Side-chain substitutions in a nanobody directed at a Sel1 repeat protein

The starting design is a nanobody of 124 residues, modelled against a mostly helical surface of a Sel1 repeat family protein from Pseudomonadota. All structures and binding effects described here come from computation, not experiment. Residues are numbered sequentially along each chain, without an antibody numbering scheme.

Target sequence: MSLVSDTESENNEIKKAIDIVSQAFSDKDYGTALTLLKPLADLGIGEALGMLGLAYKTGSGVEPDGIKAVELLQKAVELGDVLAARNLALLYQFGMSNVEQNSEASKKYHQIAQKMGAKYGEFD

Starting nanobody: QVQLVESGGGLVQAGGSLKVSCAASGRSVSDLFVAWFRQAPGKEREFVSGILSKRLTFYADSVKGRFTISRDNTKNTVSLQMDSLKPEDTAVYYCAADEISNTGSSYSGIFDYWGQGTQVTVSS

Predicted structure:
Amino acid sequence: MSLVSDTESENNEIKKAIDIVSQAFSDKDYGTALTLLKPLADLGIGEALGMLGLAYKTGSGVEPDGIKAVELLQKAVELGDVLAARNLALLYQFGMSNVEQNSEASKKYHQIAQKMGAKYGEFD
Amino acid sequence: QVQLVESGGGLVQAGGSLKVSCAASGRSVSDLFVAWFRQAPGKEREFVSGILSKRLTFYADSVKGRFTISRDNTKNTVSLQMDSLKPEDTAVYYCAADEISNTGSSYSGIFDYWGQGTQVTVSS
């Protein structure tokens, strides 16, 4: 019999930290949310990168920054975060002060999100 | 049911050190996300530090490099070593916890379990 792997224990811990971050954003406790989120993003957790990118897109606890939002959301897409692809599609649909509106990029990321959704069990 | 009891608060001069501890009962601290919050009079409660594992520790920017969180599974405690204390660190320090296996939203906020708090006063 082998012990429970560190990977399974770490996944549960990471999921718990992400749940706390989500609750903190919902409560507008941006101090708690960002304090937990930044180390998780530094570890390369795709969902954490996506949440941090969204925070820069919406200005939640940070000054809005479209360039940072795009960089973080793109990394999250590469790691399989479907919500990041959807948020990139929205970001390019409307643009931000330092990221021009781009319908072609928006359509591209919408299609990526649909393909990722089918791949990870989401439906059309 | 988890119960949390803080200890170790007190009066200390600026530049000094103090250690606060949180004793847990009802669950092992290894199954909990344990965090320290603090609240100064007239201010909102703020996240100070948290621990999920040796690799997953979290610190507010205001305390990074001065505070160290640690876990002792044998004593079932989580401790916060506070060095280079400043008058701005004066607050009631609360231990809070949530079960790592609990992936649902909390009923009454970010964390389900809270201690009574311990006063830390840093004189100038």

The nanobody lays Phe33 of CDR1, framework Phe47 and Phe58 of CDR2 over a largely nonpolar patch formed by the target's Ile20, Thr32, Thr35, Leu36 and Pro39. Elsewhere in CDR2, Leu52 rests on target Glu13 and Ala17, and Arg55 forms a salt bridge with Glu10.

CDR3 holds the target's Lys16 through a salt bridge from Asp98 and backbone hydrogen bonds involving Glu99 and Asn102. In the same loop, Ile100 lies against target Asn12 and Glu13, Ile110 spans Ile20, Ala24, Asp29 and Thr32, and Phe111 also meets Ile20. Each mutant is compared with the working design, the best found up to that point.

With I100L/T103S, the modelled interaction gets much weaker. Leucine at 100 keeps target Glu13 but trades Asn12 for Lys16, while serine at 103 loses the threonine's faint touch on Asp19. The nanobody's Ile110 also leaves Asp29 and Thr32. Both substitutions remove branching next to the backbone, which may let CDR3 settle differently.

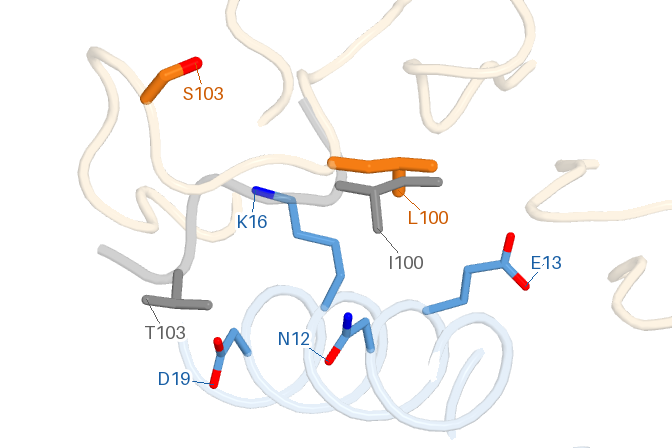
I100L/T103S near target Asn12, Glu13, Lys16 and Asp19, with old side chains gray, new ones orange and target residues blue. In every panel, a dashed line is a polar contact in that particular model; a bond that most other predictions lack is treated as absent in the text.

The mutant Y59F/F111Y also weakens the modelled interaction greatly. Position 59 only grazes target Thr35, with or without its hydroxyl. At 111, the phenylalanine lay against Ile20, whereas tyrosine merely brushes Ile20 and Thr32. CDR3 gains contacts with target Lys16 and Asp19, but its Ile110 loses Ile20, Asp29 and Thr32. A hydroxyl near this nonpolar patch may be displacing the loop.

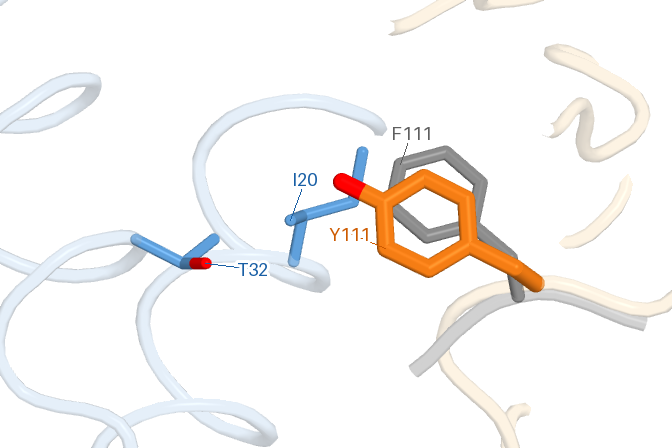
F111Y beside target Ile20 and Thr32.

T103I/G109Y gives a far weaker modelled interaction, with no reliable placement of the nanobody. In the working design, Thr103 skims target Asp19, and Gly109 skims Gln23 and Asp27. Glycine permits tight turns and close approach, so a tyrosine could disturb either, but the new contacts cannot be read.

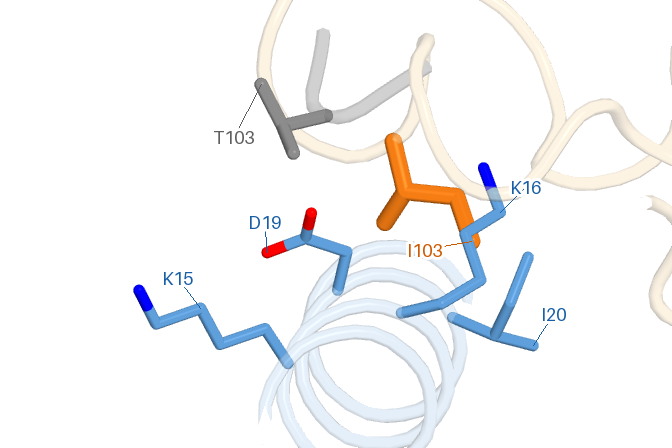
T103I laid onto the earlier design's pose, with target Lys15, Lys16, Asp19 and Ile20.

With N102S/S105R, the modelled interaction gets stronger. The contacts do not explain why: Ser102 only brushes target Lys16, where the asparagine had a backbone hydrogen bond, and Arg105 touches Gln23 as lightly as the serine did. A positive charge could suit the nearby acidic Asp27 of the target, although neither substitution is tested alone. This mutant becomes the working design.

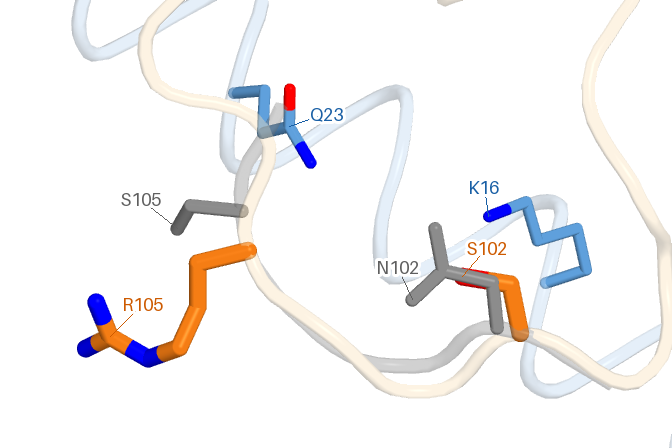
N102S/S105R beside target Lys16 and Gln23.

A large drop in the modelled interaction follows F58L/Y59L. Leucine at 58 still meets target Leu36 and Pro39, and the marginal contact of position 59 moves from Thr35 to Pro39. Farther away, the nanobody's Glu99 loses its backbone hydrogen bond to Lys16, and Ile110 leaves Asp29. The broad aromatic rings may help set the angle at which the whole nanobody sits.

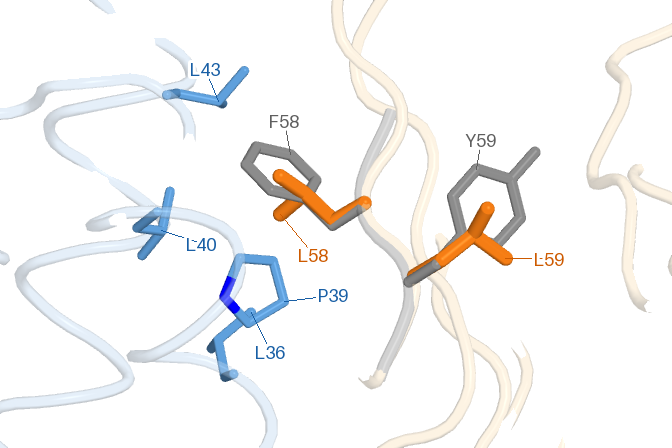
F58L/Y59L with the old binder laid onto the new pose, near target Leu36, Pro39, Leu40 and Leu43.

For I100Y/S102W, the modelled interaction is much weaker and the complex has no dependable arrangement. Ile100 had fitted against target Asn12 and Glu13, with Ser102 just reaching Lys16. Large rings at both positions plausibly crowd the part of CDR3 that surrounds the lysine.

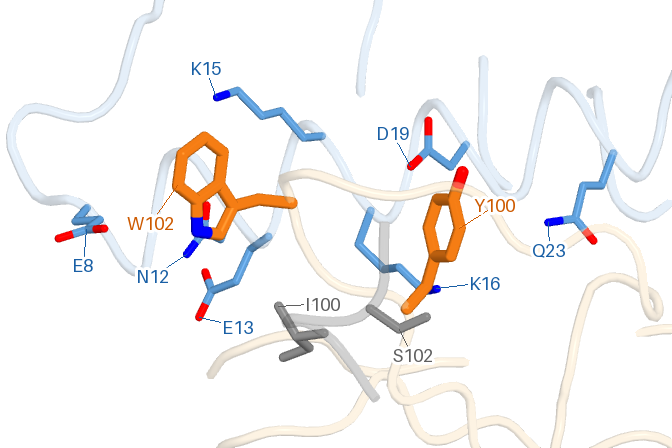
I100Y/S102W laid onto the earlier design's pose, with target residues including Asn12, Glu13 and Lys16.

F33R/S102G likewise weakens the modelled interaction sharply and leaves the binding position uncertain. Phe33 had covered target Ile20 and Leu36, so arginine would bring a charge onto nonpolar surface, close to the like charge of Lys16. Glycine at 102 may also loosen the loop beside that lysine.

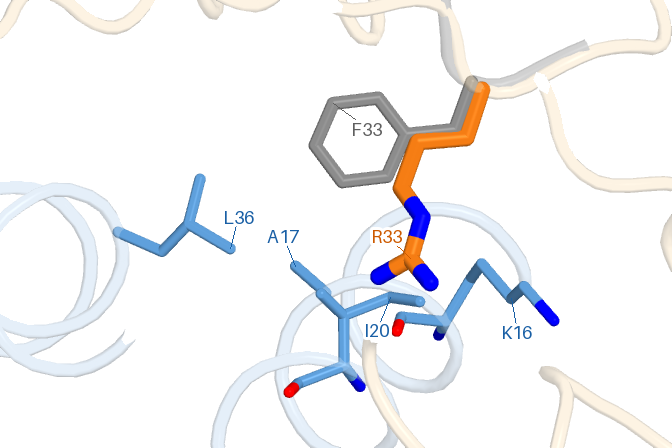
F33R laid onto the earlier design's pose, with target Lys16, Ala17, Ile20 and Leu36.

With I100L/I110A, the modelled interaction gets weaker. Leucine at 100 again shifts toward target Lys16, this time losing both Asn12 and Glu13. Alanine at 110 reaches only Gln23, where isoleucine covered Ile20, Ala24 and Asp29. A methyl group is probably too small to fill this site, though the leucine may share the cost.

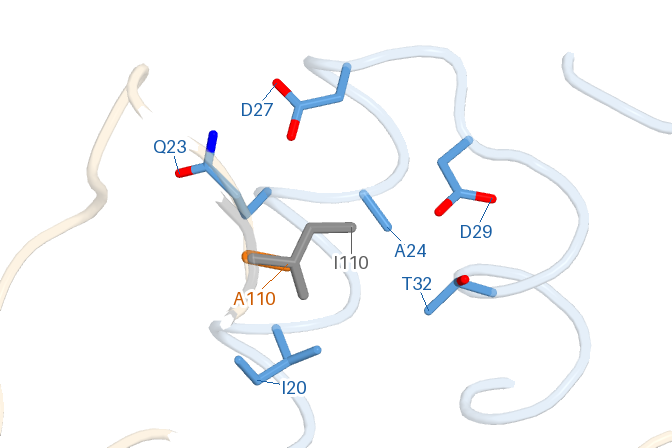
I110A with target Ile20, Gln23, Ala24, Asp27, Asp29 and Thr32.

L56F/I100F makes the modelled interaction far weaker. Phe56 settles onto target Glu13, Ile14 and Leu40, which the leucine only skimmed, and the nanobody's Ser53 gains a hydrogen bond to Glu13. Phe100, however, leaves Asn12 and Glu13 for Lys16 and Ile20, and both the Asp98 salt bridge and the Glu99 backbone hydrogen bond to Lys16 disappear. The ring at 100 seems to displace the lysine's polar partners, a loss that extra packing elsewhere does not repay.

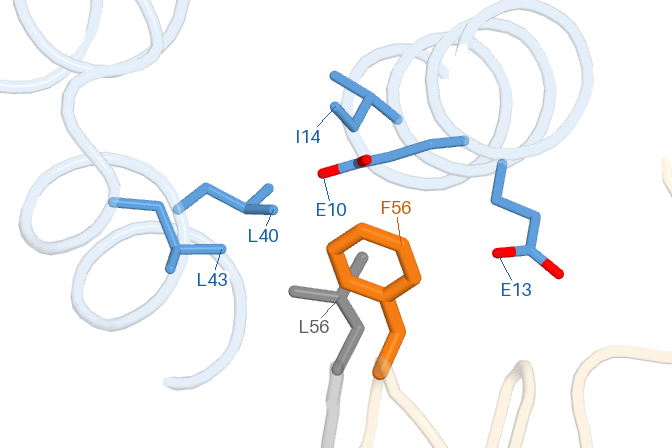
L56F among target Glu10, Glu13, Ile14, Leu40 and Leu43.

The modelled interaction falls steeply with Y59N/F111Y, and no trustworthy pose emerges. Tyr59 had little contact with target Thr35, while Phe111 rested on Ile20. Tyrosine at 111 has now failed alongside different partners, which casts suspicion on its hydroxyl, but both mutants also remove Tyr59.

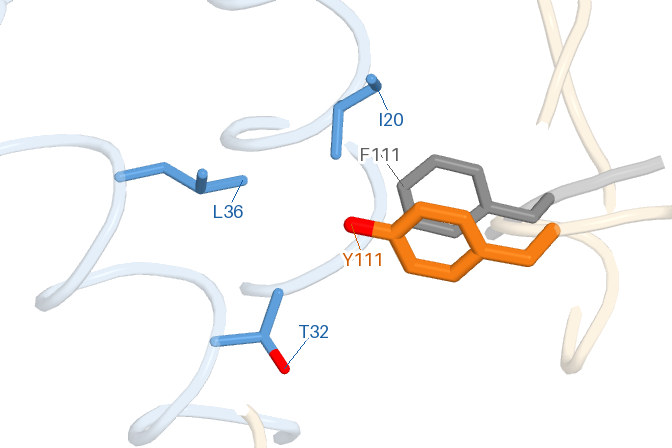
F111Y with target Ile20, Thr32 and Leu36.

F33I/L56M leaves the modelled interaction much weaker. Isoleucine at 33 keeps target Ile20 but meets Lys16 instead of Leu36, and the nanobody's Glu99 loses its backbone hydrogen bond to that lysine. Methionine at 56 exchanges the leucine's diffuse, light contacts for packing on Ile14. Nonpolar character alone appears insufficient at 33, where the ring's reach to Leu36 may matter.

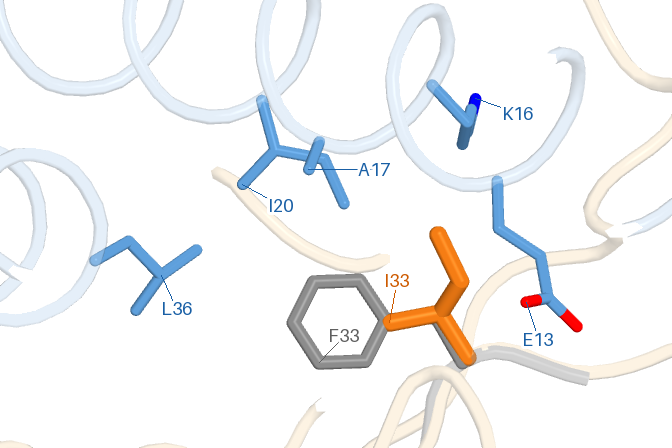
F33I with target Glu13, Lys16, Ala17, Ile20 and Leu36.

In D98E/I100V, the modelled interaction weakens. Glutamate preserves the salt bridge to target Lys16, while the shorter valine keeps Glu13 but loses Asn12. The nanobody's Glu99 also loses its hydrogen bond to Lys16, and Phe111 comes away from Ile20. Each substitution adds or removes just one carbon, which suggests that spacing matters here as well as charge.

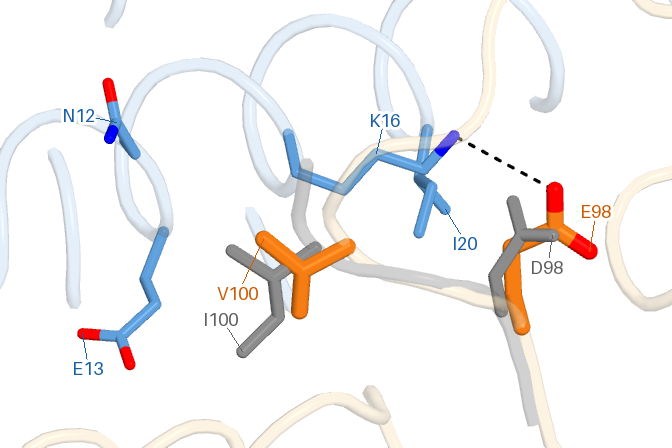
D98E/I100V with target Asn12, Glu13, Lys16 and Ile20.

G109S/F111H produces a much weaker modelled interaction, without a credible docked structure. Gly109 had lightly touched target Gln23, and Phe111 had lain on Ile20. Serine restricts the backbone more than glycine, and histidine is a polar substitute for a benzene ring, so either could unsettle this end of CDR3.

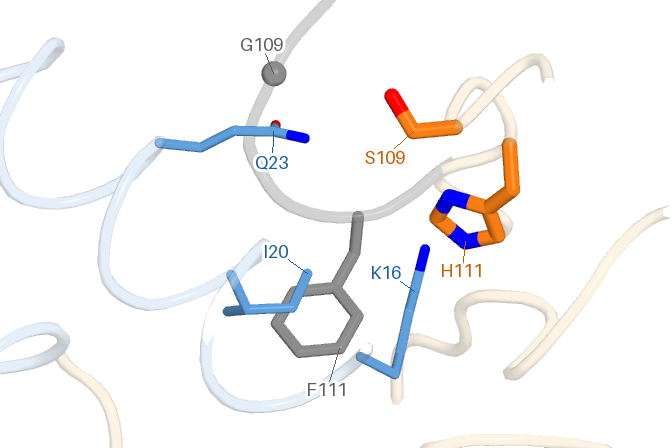
G109S/F111H laid onto the earlier design's pose, with target Lys16, Ile20 and Gln23.

With L52I/G104E, the modelled interaction is essentially unchanged. Isoleucine at 52 keeps target Glu13 and exchanges Ala17 for Lys16. Gly104 had grazed Gln23, and the glutamate finds no lasting partner, presumably facing solvent. The pair is tolerated but is not carried forward.

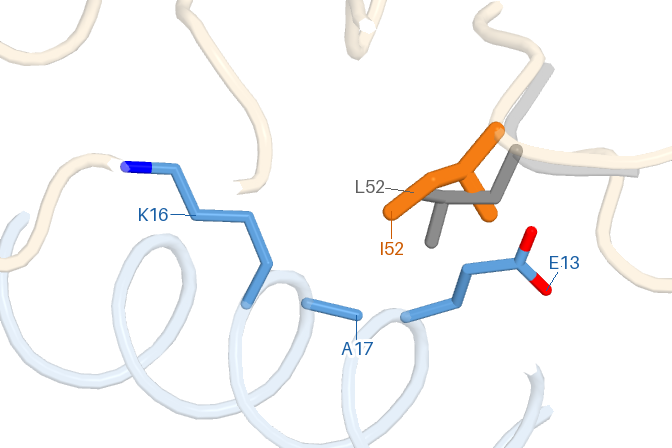
L52I beside target Glu13, Lys16 and Ala17.

S108N/I110L strengthens the modelled interaction. Position 108 has no persistent target contact as either serine or asparagine. Leucine at 110 keeps target Ala24 and takes up Gln23 and Thr32 in place of Ile20 and Asp29, while the nanobody's Phe111 also leaves Ile20. Leucine branches farther from the backbone and may fit this site better, although Asn108 could contribute by shaping the loop. This mutant becomes the working design.

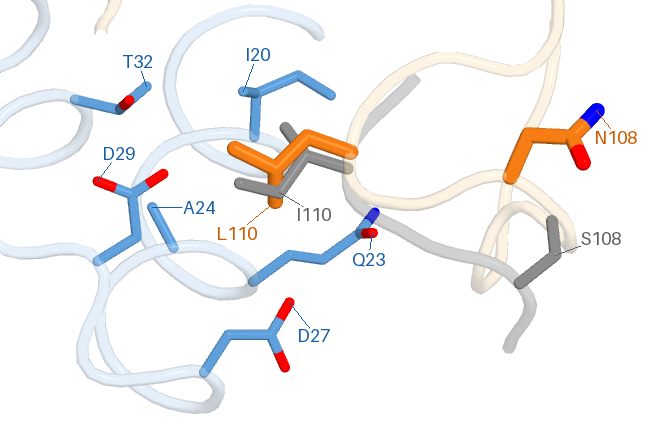
S108N/I110L with target Ile20, Gln23, Ala24, Asp27, Asp29 and Thr32.

The best design overall therefore carries N102S/S105R/S108N/I110L, all in CDR3, and has a stronger modelled interaction than the start.

Final nanobody: QVQLVESGGGLVQAGGSLKVSCAASGRSVSDLFVAWFRQAPGKEREFVSGILSKRLTFYADSVKGRFTISRDNTKNTVSLQMDSLKPEDTAVYYCAADEISSTGRSYNGLFDYWGQGTQVTVSS

In its confidently predicted interface, Ser102 hydrogen bonds to target Lys16, Gly104 makes a backbone hydrogen bond to Gln23, and Arg105 forms a salt bridge with Asp27. These bonds were not evident when N102S/S105R was first introduced, so they may depend on the loop as a whole.

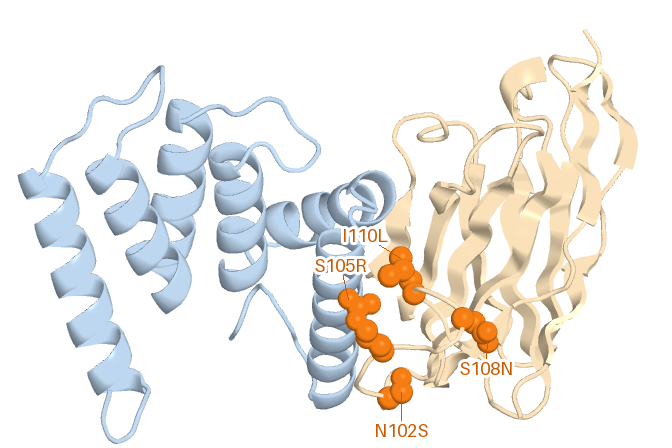
The whole final complex, with the target pale blue, the nanobody pale orange and side chains that differ from the start as orange spheres.

Because the substitutions came in pairs, the preferences at single positions remain inferences. The predictions favor a binder that covers the target's patch around Ile20, Leu36 and Pro39 with aromatic rings, here Phe33, Phe47 and Phe58, and surrounds Lys16 with a short acid at 98, the backbone at 99 and a small polar residue at 102. They also favor isoleucine at 100 against target Asn12 and Glu13, a medium aliphatic residue at 52, leucine at 110 against Gln23, Ala24 and Thr32, and arginines at 55 and 105 opposite Glu10 and Asp27.

The predictions argue against bulky rings at nanobody positions 100 and 102, a charge at 33, smaller side chains at 33, 58 or 110, and added packing that costs the bonds to target Lys16. Tyr59, Gly109 and Phe111 are best retained as well: they have little direct contact in the final model, yet every mutant that replaces one has a much weaker modelled interaction.